The target is an XRE family transcriptional regulator from Paenibacillus, or possibly one domain of it. The site combines strands from both ends of its chain, which offer hydrophobic side chains and backbone groups, with a polar rim of helices and loops.

Target sequence: MSVAIVIKLESVLSEAGITKNALAREAKVRPNLIYDMCDGKTKRIDLETLSVILDTLISMTGRRYSLSDILEYIEDVKQ

The starting binder is a 122-residue nanobody: QVQLVESGGGSVQPGESLRLSCQASGRISSIYRMAWYRQAPGKQRELVARIFSSGDIEYGDSAWGRFTISRDNTRNTVYLQMTSLNVEDTAVYYCNGIIIEGGPGPRAGRYWGRGTQVTVSS

In silico complex, binder last:
């Protein structure tokens, strides 16, 4: 069964006009961490790291973000 | 809303090739990954191949060496090139996508196409 929890970080960055490298730089994380999250390769993430990403997004944009903007449990979409 | 439409299925003889296409359409913010699955009569649906947003690719056991997944980023389309087909490849092939919809409060979903039949017989 494929992964049921999706990381929506790429969509957030695209809508905000923020590059992956810019987020990594501002959050002081390795760029590969952001790339892996956006690519769906991340299997585990520290809660502290997730918090830093959210805080950084809020700081960079002045917008409110919550955990549900970054993570989502997905189901099959019925037609 | 997002829709996936497969095409390119049909009947072929063993040893021949087919190219399947799947186009994603609708209000799309991003495509997390796209995949091909297949289901033969009486069997469980199985992964054939998937391609991540980075372009990285994973193949299922049935596809190695014979099938190639690729995509056209400009058309939101993925392809499955199938070569050296044999009778065991007879199945309905389904496109699957994990896609984030555009718009306010974007939602993610796992979308399935209706499937396209591939039949290999002499």

All structures and binding verdicts here are predictions from a modeled interface, with nothing measured. Residues are numbered sequentially along each chain, without an antibody numbering scheme. Each candidate is compared with the parent sequence, meaning the best design so far.

## Candidate 1: p.Arg110Phe

Set against the starting sequence, p.Arg110Phe is predicted to bind better. In the binder's third binding loop, CDR3, arginine forms a salt bridge with target Asp76 and hydrogen bonds to the backbone of Val3 and Val77. Phenylalanine gives these up and lies across target Ser2, Val3, Ala4, Ile74, Glu75 and Asp76. Covering both strands with a ring appears to be worth more than the polar links. The mutation is kept.

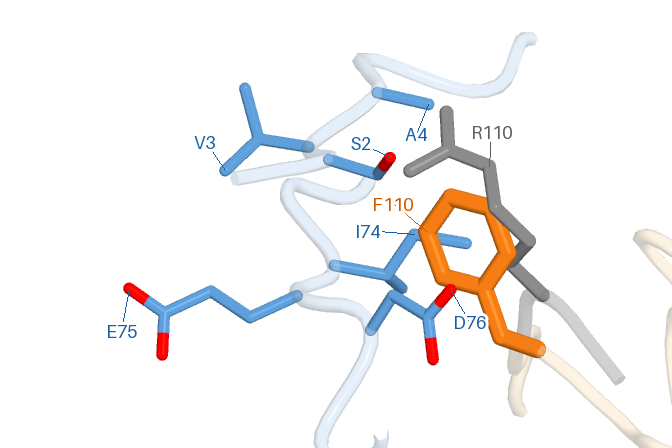
Binder p.Arg110Phe, old side chain gray and new orange, with target residues including Ala4, Ile74 and Asp76 in blue. These views use one predicted model apiece and draw its polar contacts as dashes; the text counts only contacts that most of the models share.

## Candidate 2: p.Pro106Thr

The prediction labels p.Pro106Thr affinity-reducing. Either residue at this CDR3 position makes a backbone hydrogen bond to target Lys8, so the contacts do not explain the loss. Threonine's branched side chain may favor a different loop shape. Proline stays.

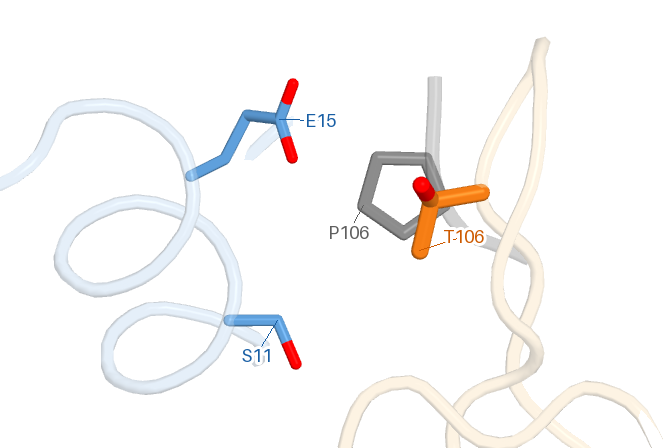
Binder p.Pro106Thr beside target Ser11 and Glu15.

## Candidate 3: p.Ala108Ser

With p.Ala108Ser, binding is expected to deteriorate sharply. Alanine in CDR3 rests against target Val6 and Ile74 while its backbone hydrogen-bonds to Glu72. The serine variant cannot be placed reliably, so its contacts are unknown. A hydroxyl is plausibly costly to bury among these hydrophobic groups, and the mutation is dropped.

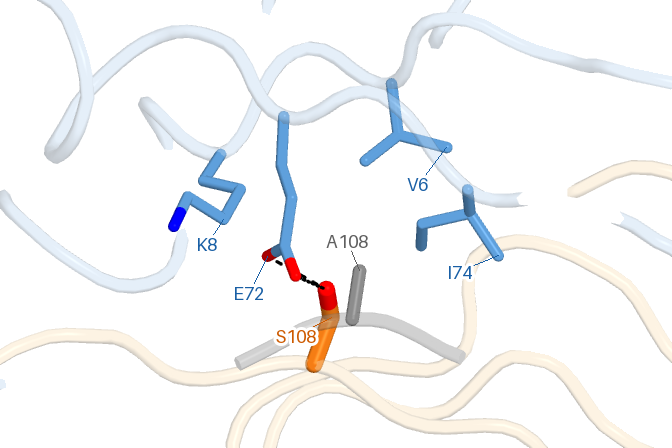
Binder p.Ala108Ser among target Val6, Lys8, Glu72 and Ile74.

## Candidate 4: p.Ser29Tyr

The thing to know about p.Ser29Tyr is that it weakens the modeled interaction. Serine in CDR1 hydrogen-bonds to target Ser11, on a helix, whereas tyrosine only leans against it. Binder Pro106 gains contact with target Glu15, but the added packing apparently fails to replace the bond. Serine remains.

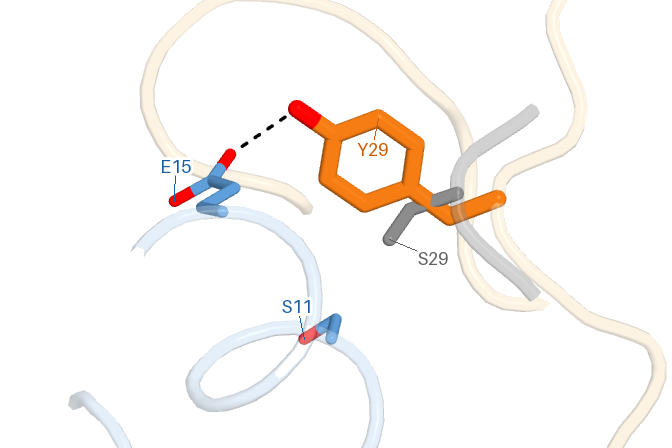
Binder p.Ser29Tyr near target Ser11 and Glu15.

## Candidate 5: p.Phe110Trp

Compared with the parent sequence, p.Phe110Trp is predicted to bind worse. Tryptophan covers much the same strand surface but loses target Val3, and a salt bridge between binder Arg107 and target Glu72 disappears. The larger ring may nudge CDR3 out of position, so phenylalanine stays.

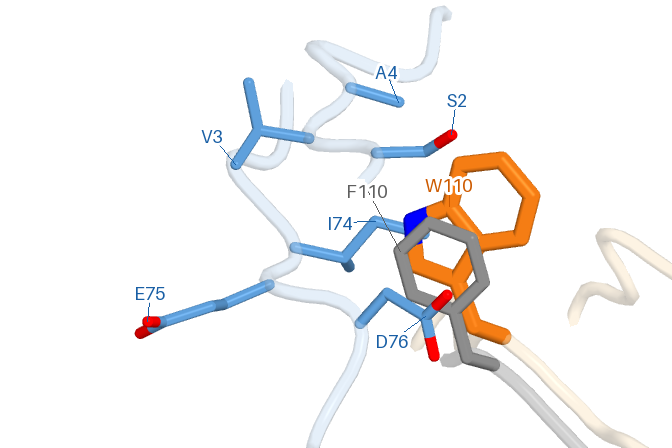
Binder p.Phe110Trp against target Ser2 to Ala4 and Ile74 to Asp76.

## Candidate 6: p.Asn96Ala

The computed verdict on p.Asn96Ala is reduced affinity. Neither residue, at the base of CDR3, touches the target consistently. Elsewhere, binder Ile98 gains packing with target Ile74 and binder Pro106 with target Val12, while binder Arg107 loses its salt bridge to target Glu72. The effect looks indirect, perhaps through support of the loop. Asparagine is retained.

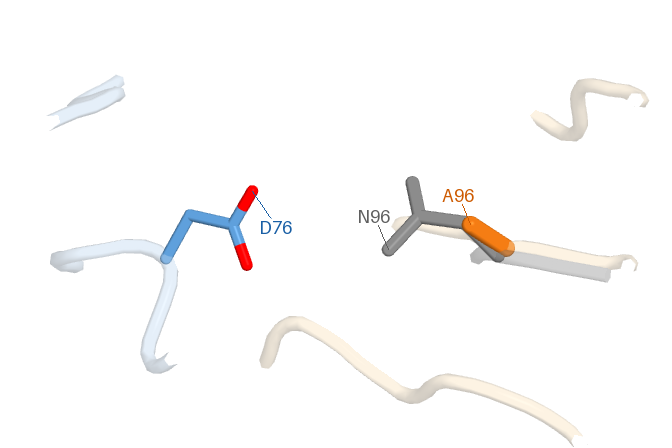
Binder p.Asn96Ala shown with target Asp76.

## Candidate 7: p.Gly109Pro

For p.Gly109Pro, predicted binding falls steeply. This CDR3 glycine only grazes target Ile74, and the proline variant yields no trustworthy arrangement of the complex. Proline restricts backbone angles and removes an amide hydrogen, which could distort the stretch between binder Ala108 and Phe110. The mutation is discarded.

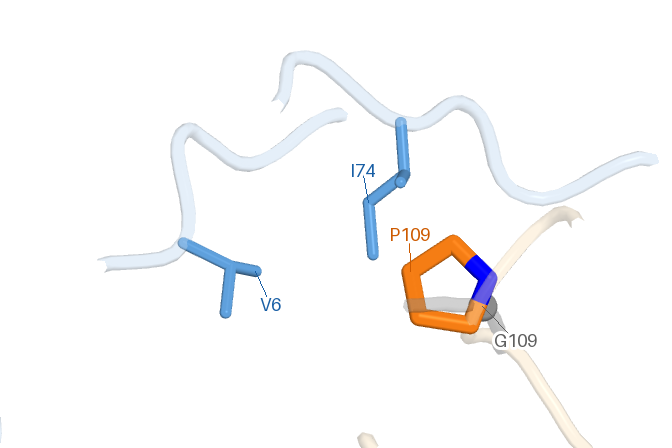
Binder p.Gly109Pro, overlaid on the parent sequence's pose, near target Val6 and Ile74.

## Candidate 8: p.Ile98Ala

The main point about p.Ile98Ala is that it greatly weakens the predicted interaction. Isoleucine in CDR3 makes only light contact with target Ala4, Val6 and Ile74, yet with alanine the binder's placement becomes uncertain. Such faint contacts hardly explain the loss; the side chain may also brace the loop over the hydrophobic patch. Isoleucine stays.

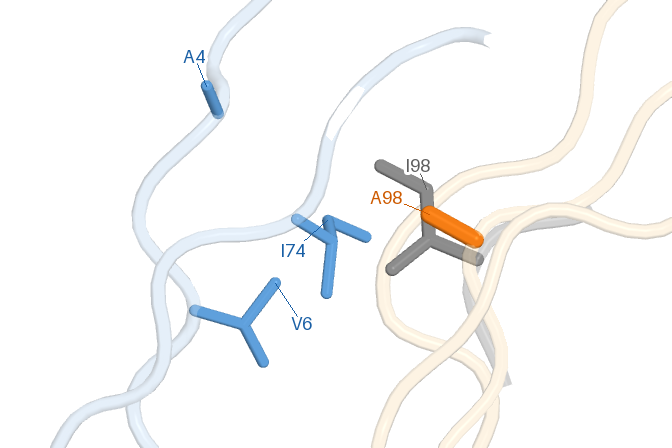
Binder p.Ile98Ala facing target Ala4, Val6 and Ile74.

## Candidate 9: p.Ser54Tyr

Judged against the parent sequence, p.Ser54Tyr has better computed binding. Serine in CDR2 touches target Asp39 and Lys41 and shares a backbone-to-backbone hydrogen bond with Asp39. Tyrosine loses that bond and settles against target Gly40 and Lys41. Its ring probably suits the exposed glycine backbone and the hydrocarbon stem of lysine. The mutation joins Phe110 in the parent sequence.

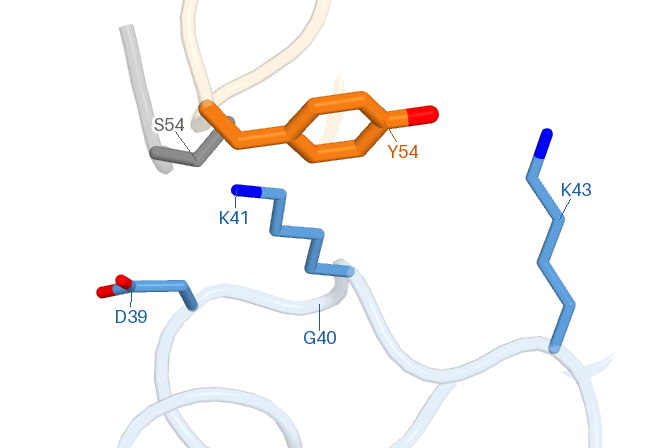
Binder p.Ser54Tyr beside target Asp39, Gly40, Lys41 and Lys43.

## Candidate 10: p.Pro106Gly

The prediction classes p.Pro106Gly as affinity-neutral. Glycine keeps the backbone hydrogen bond to target Lys8 but loses proline's contact with Ser11. The ring therefore seems dispensable, which suggests that threonine's earlier cost comes from its own side chain. With no gain, proline remains.

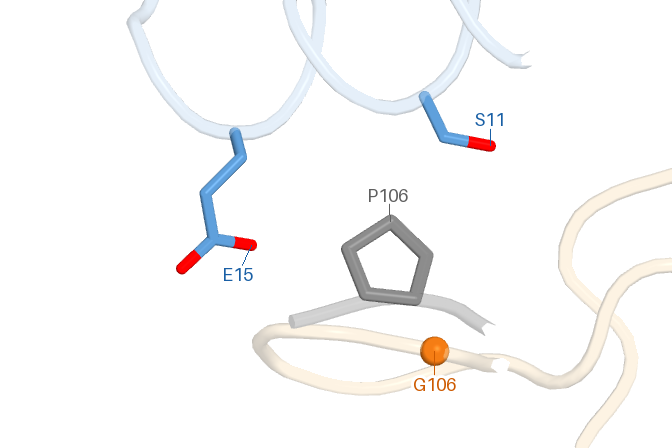
Binder p.Pro106Gly near target Ser11 and Glu15.

## Candidate 11: p.Ser53Tyr

With p.Ser53Tyr, binding is expected to deteriorate. This CDR2 serine hydrogen-bonds to the backbone of target Asp39, while tyrosine merely presses against that residue. Unlike its neighbor at binder position 54, this spot seems to favor a short polar side chain. Serine is kept.

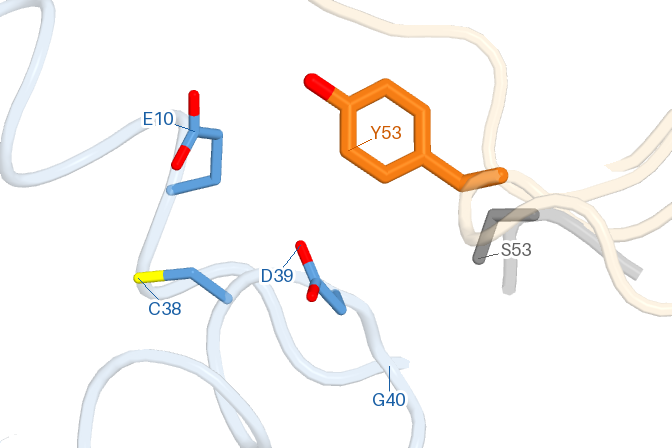
Binder p.Ser53Tyr with target Glu10, Cys38, Asp39 and Gly40.

## Candidate 12: p.Tyr32Trp

The thing to know about p.Tyr32Trp is that it leaves predicted binding about the same. Both CDR1 rings cover target Val6, Ile7 and Gly40, but tryptophan lacks tyrosine's hydrogen bond to the Ile7 backbone. Its broader surface may compensate. The parent sequence keeps tyrosine.

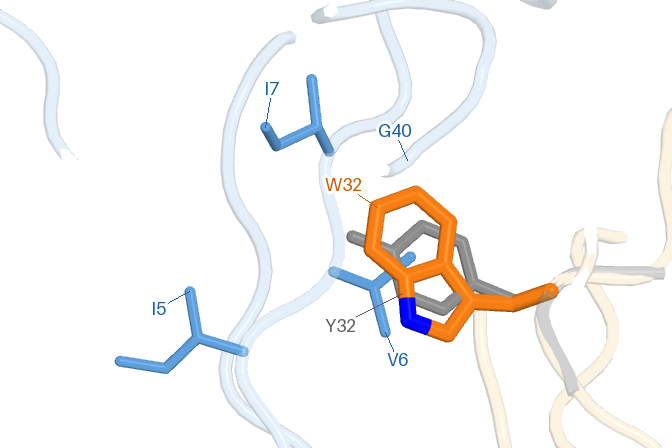
Binder p.Tyr32Trp over target Ile5, Val6, Ile7 and Gly40.

## Candidate 13: p.Ser29His

Next to the parent sequence, p.Ser29His is predicted to bind about equally well. Histidine trades the hydrogen bond to target Ser11 for one to Glu10 while still touching Ser11, seemingly an even exchange. Binder framework Arg45 also comes near target Lys78, another positive charge. The mutation is not carried forward.

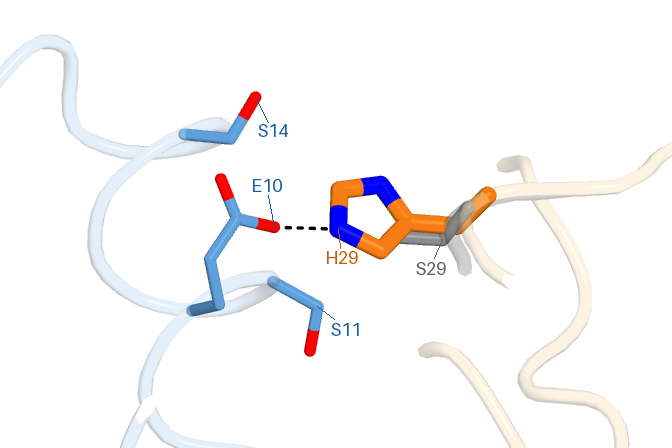
Binder p.Ser29His beside target Glu10, Ser11 and Ser14.

## Candidate 14: p.Ser30Met

The computed label for p.Ser30Met is affinity-enhancing. In the parent sequence, this CDR1 serine only brushes target Ser11. Methionine reaches target Glu10, plausibly laying its flexible chain along the nonpolar part of the glutamate. The gain comes despite binder Arg45 again approaching target Lys78, and the mutation is adopted.

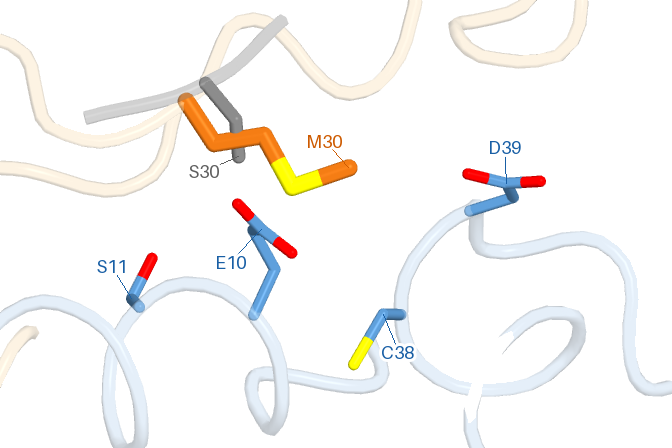
Binder p.Ser30Met among target Glu10, Ser11, Cys38 and Asp39.

## Candidate 15: p.Ala108Leu

For p.Ala108Leu, modeled binding deteriorates severely. Leucine touches target Val6, Glu72 and Ile74 but forfeits alanine's backbone hydrogen bond to Glu72. Binder Tyr32 also loses its bond and packing with target Ile7. The extra bulk probably wedges the surfaces apart. Together with the serine result, this suggests a need for something both small and nonpolar, and alanine stays.

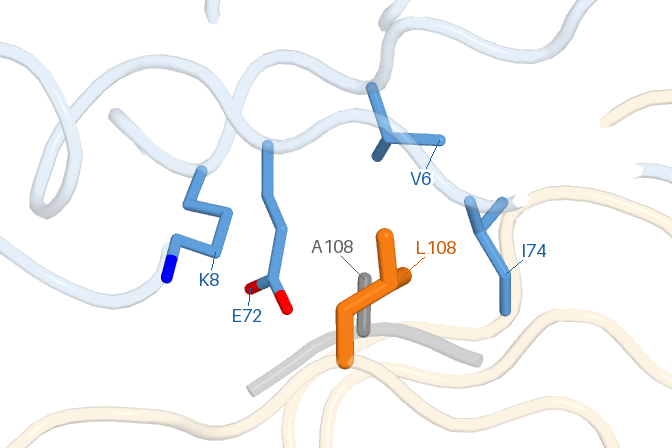
Binder p.Ala108Leu among target Val6, Lys8, Glu72 and Ile74.

## Candidate 16: p.Gly109Arg

The upshot of p.Gly109Arg is an essentially unchanged predicted interaction. Arginine, like glycine, scarcely meets target Ile74. Room for so long a side chain supports the idea that proline's problem here is backbone geometry. Glycine is retained.

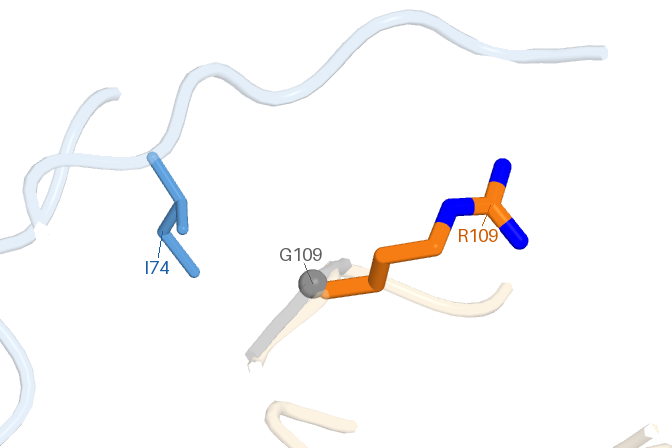
Binder p.Gly109Arg next to target Ile74.

## Candidate 17: p.Ile100Val

Weighed against the parent sequence, p.Ile100Val is predicted to bind worse. Isoleucine in CDR3 spans target Val6 and Lys8, while the shorter valine reaches only Lys8. Binder Tyr32 leaves target Ile7 and bonds to the Gly40 backbone instead, and binder Ile98 loses target Ile74. One methyl group seems to help organize this whole cluster, so isoleucine remains.

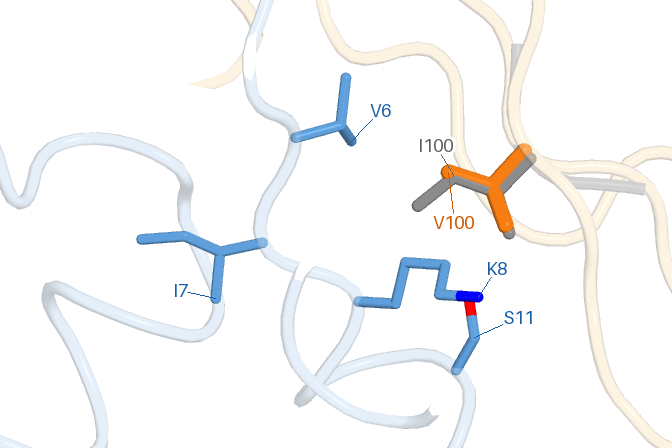
Binder p.Ile100Val facing target Val6, Ile7, Lys8 and Ser11.

## Candidate 18: p.Tyr54Ser

The prediction marks the reversion p.Tyr54Ser as affinity-reducing. Serine recovers the backbone hydrogen bond with target Asp39, but tyrosine's packing across Asp39, Gly40 and Lys41 shrinks to Lys41 alone. Coverage again appears to matter more here than that bond. Tyrosine stays.

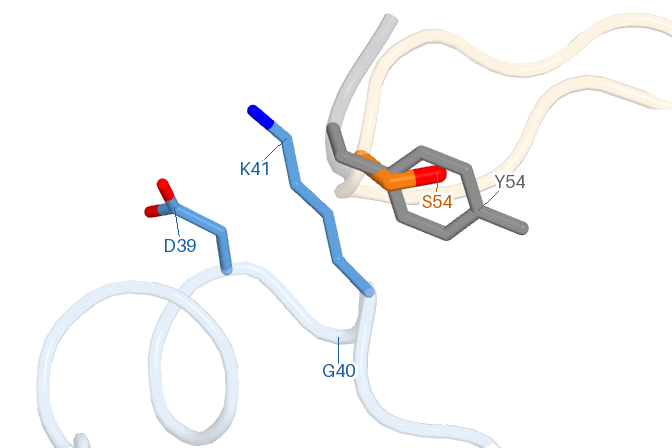
Binder p.Tyr54Ser beside target Asp39, Gly40 and Lys41.

## Candidate 19: p.Ser29Tyr

With p.Ser29Tyr, now tried alongside binder Met30 and Tyr54, binding is again expected to decline. Tyrosine touches target Ser11 and Glu15 and this time hydrogen-bonds to Glu15, yet the bond to Ser11 is lost. Since histidine is tolerated, tyrosine's greater size or different bonding geometry may be the difficulty. The mutation is dropped.

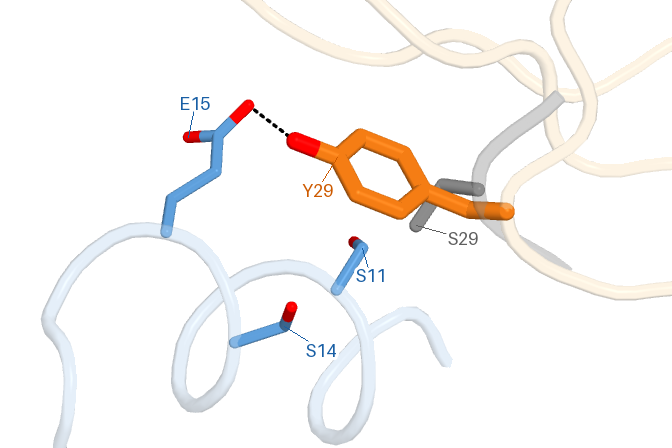
Binder p.Ser29Tyr near target Ser11, Ser14 and Glu15.

## The resulting design

The best design carries p.Ser30Met + p.Ser54Tyr + p.Arg110Phe. It is predicted to bind far better than the start, and its interface is modeled with confidence.

Final sequence: QVQLVESGGGSVQPGESLRLSCQASGRISMIYRMAWYRQAPGKQRELVARIFSYGDIEYGDSAWGRFTISRDNTRNTVYLQMTSLNVEDTAVYYCNGIIIEGGPGPRAGFYWGRGTQVTVSS

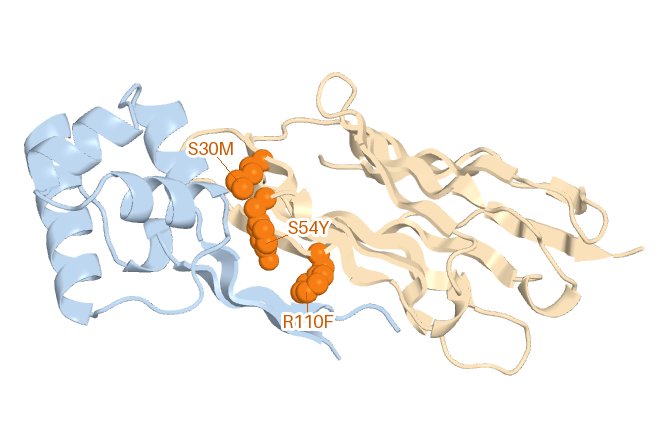
The final complex, target pale blue and binder pale orange, with binder Met30, Tyr54 and Phe110 as orange spheres.

## What this target wants

The predictions favor a closely fitted hydrophobic cover over the target's strands, centered on Val6 and Ile74. On the binder, that means phenylalanine at 110, a small nonpolar alanine at 108, full-length isoleucines at 98 and 100, and tyrosine or tryptophan at 32. Backbone hydrogen bonds from binder positions 106 and 108 fasten CDR3 to target Lys8 and Glu72.

At the rim, they favor binder Met30 reaching target Glu10 and binder Tyr54 covering target Asp39 to Lys41. Their binder neighbors do best as compact hydrogen bonders: serine or histidine at 29, and serine at 53.

The binder changes they disfavor are a hydroxyl or extra bulk at 108, proline at 109, trimming 96, 98 or 100, threonine at 106, tryptophan at 110, and tyrosine at 29 or 53. Larger side chains improve predicted binding only at selected spots, apparently where there is open surface to cover without disturbing the fit nearby.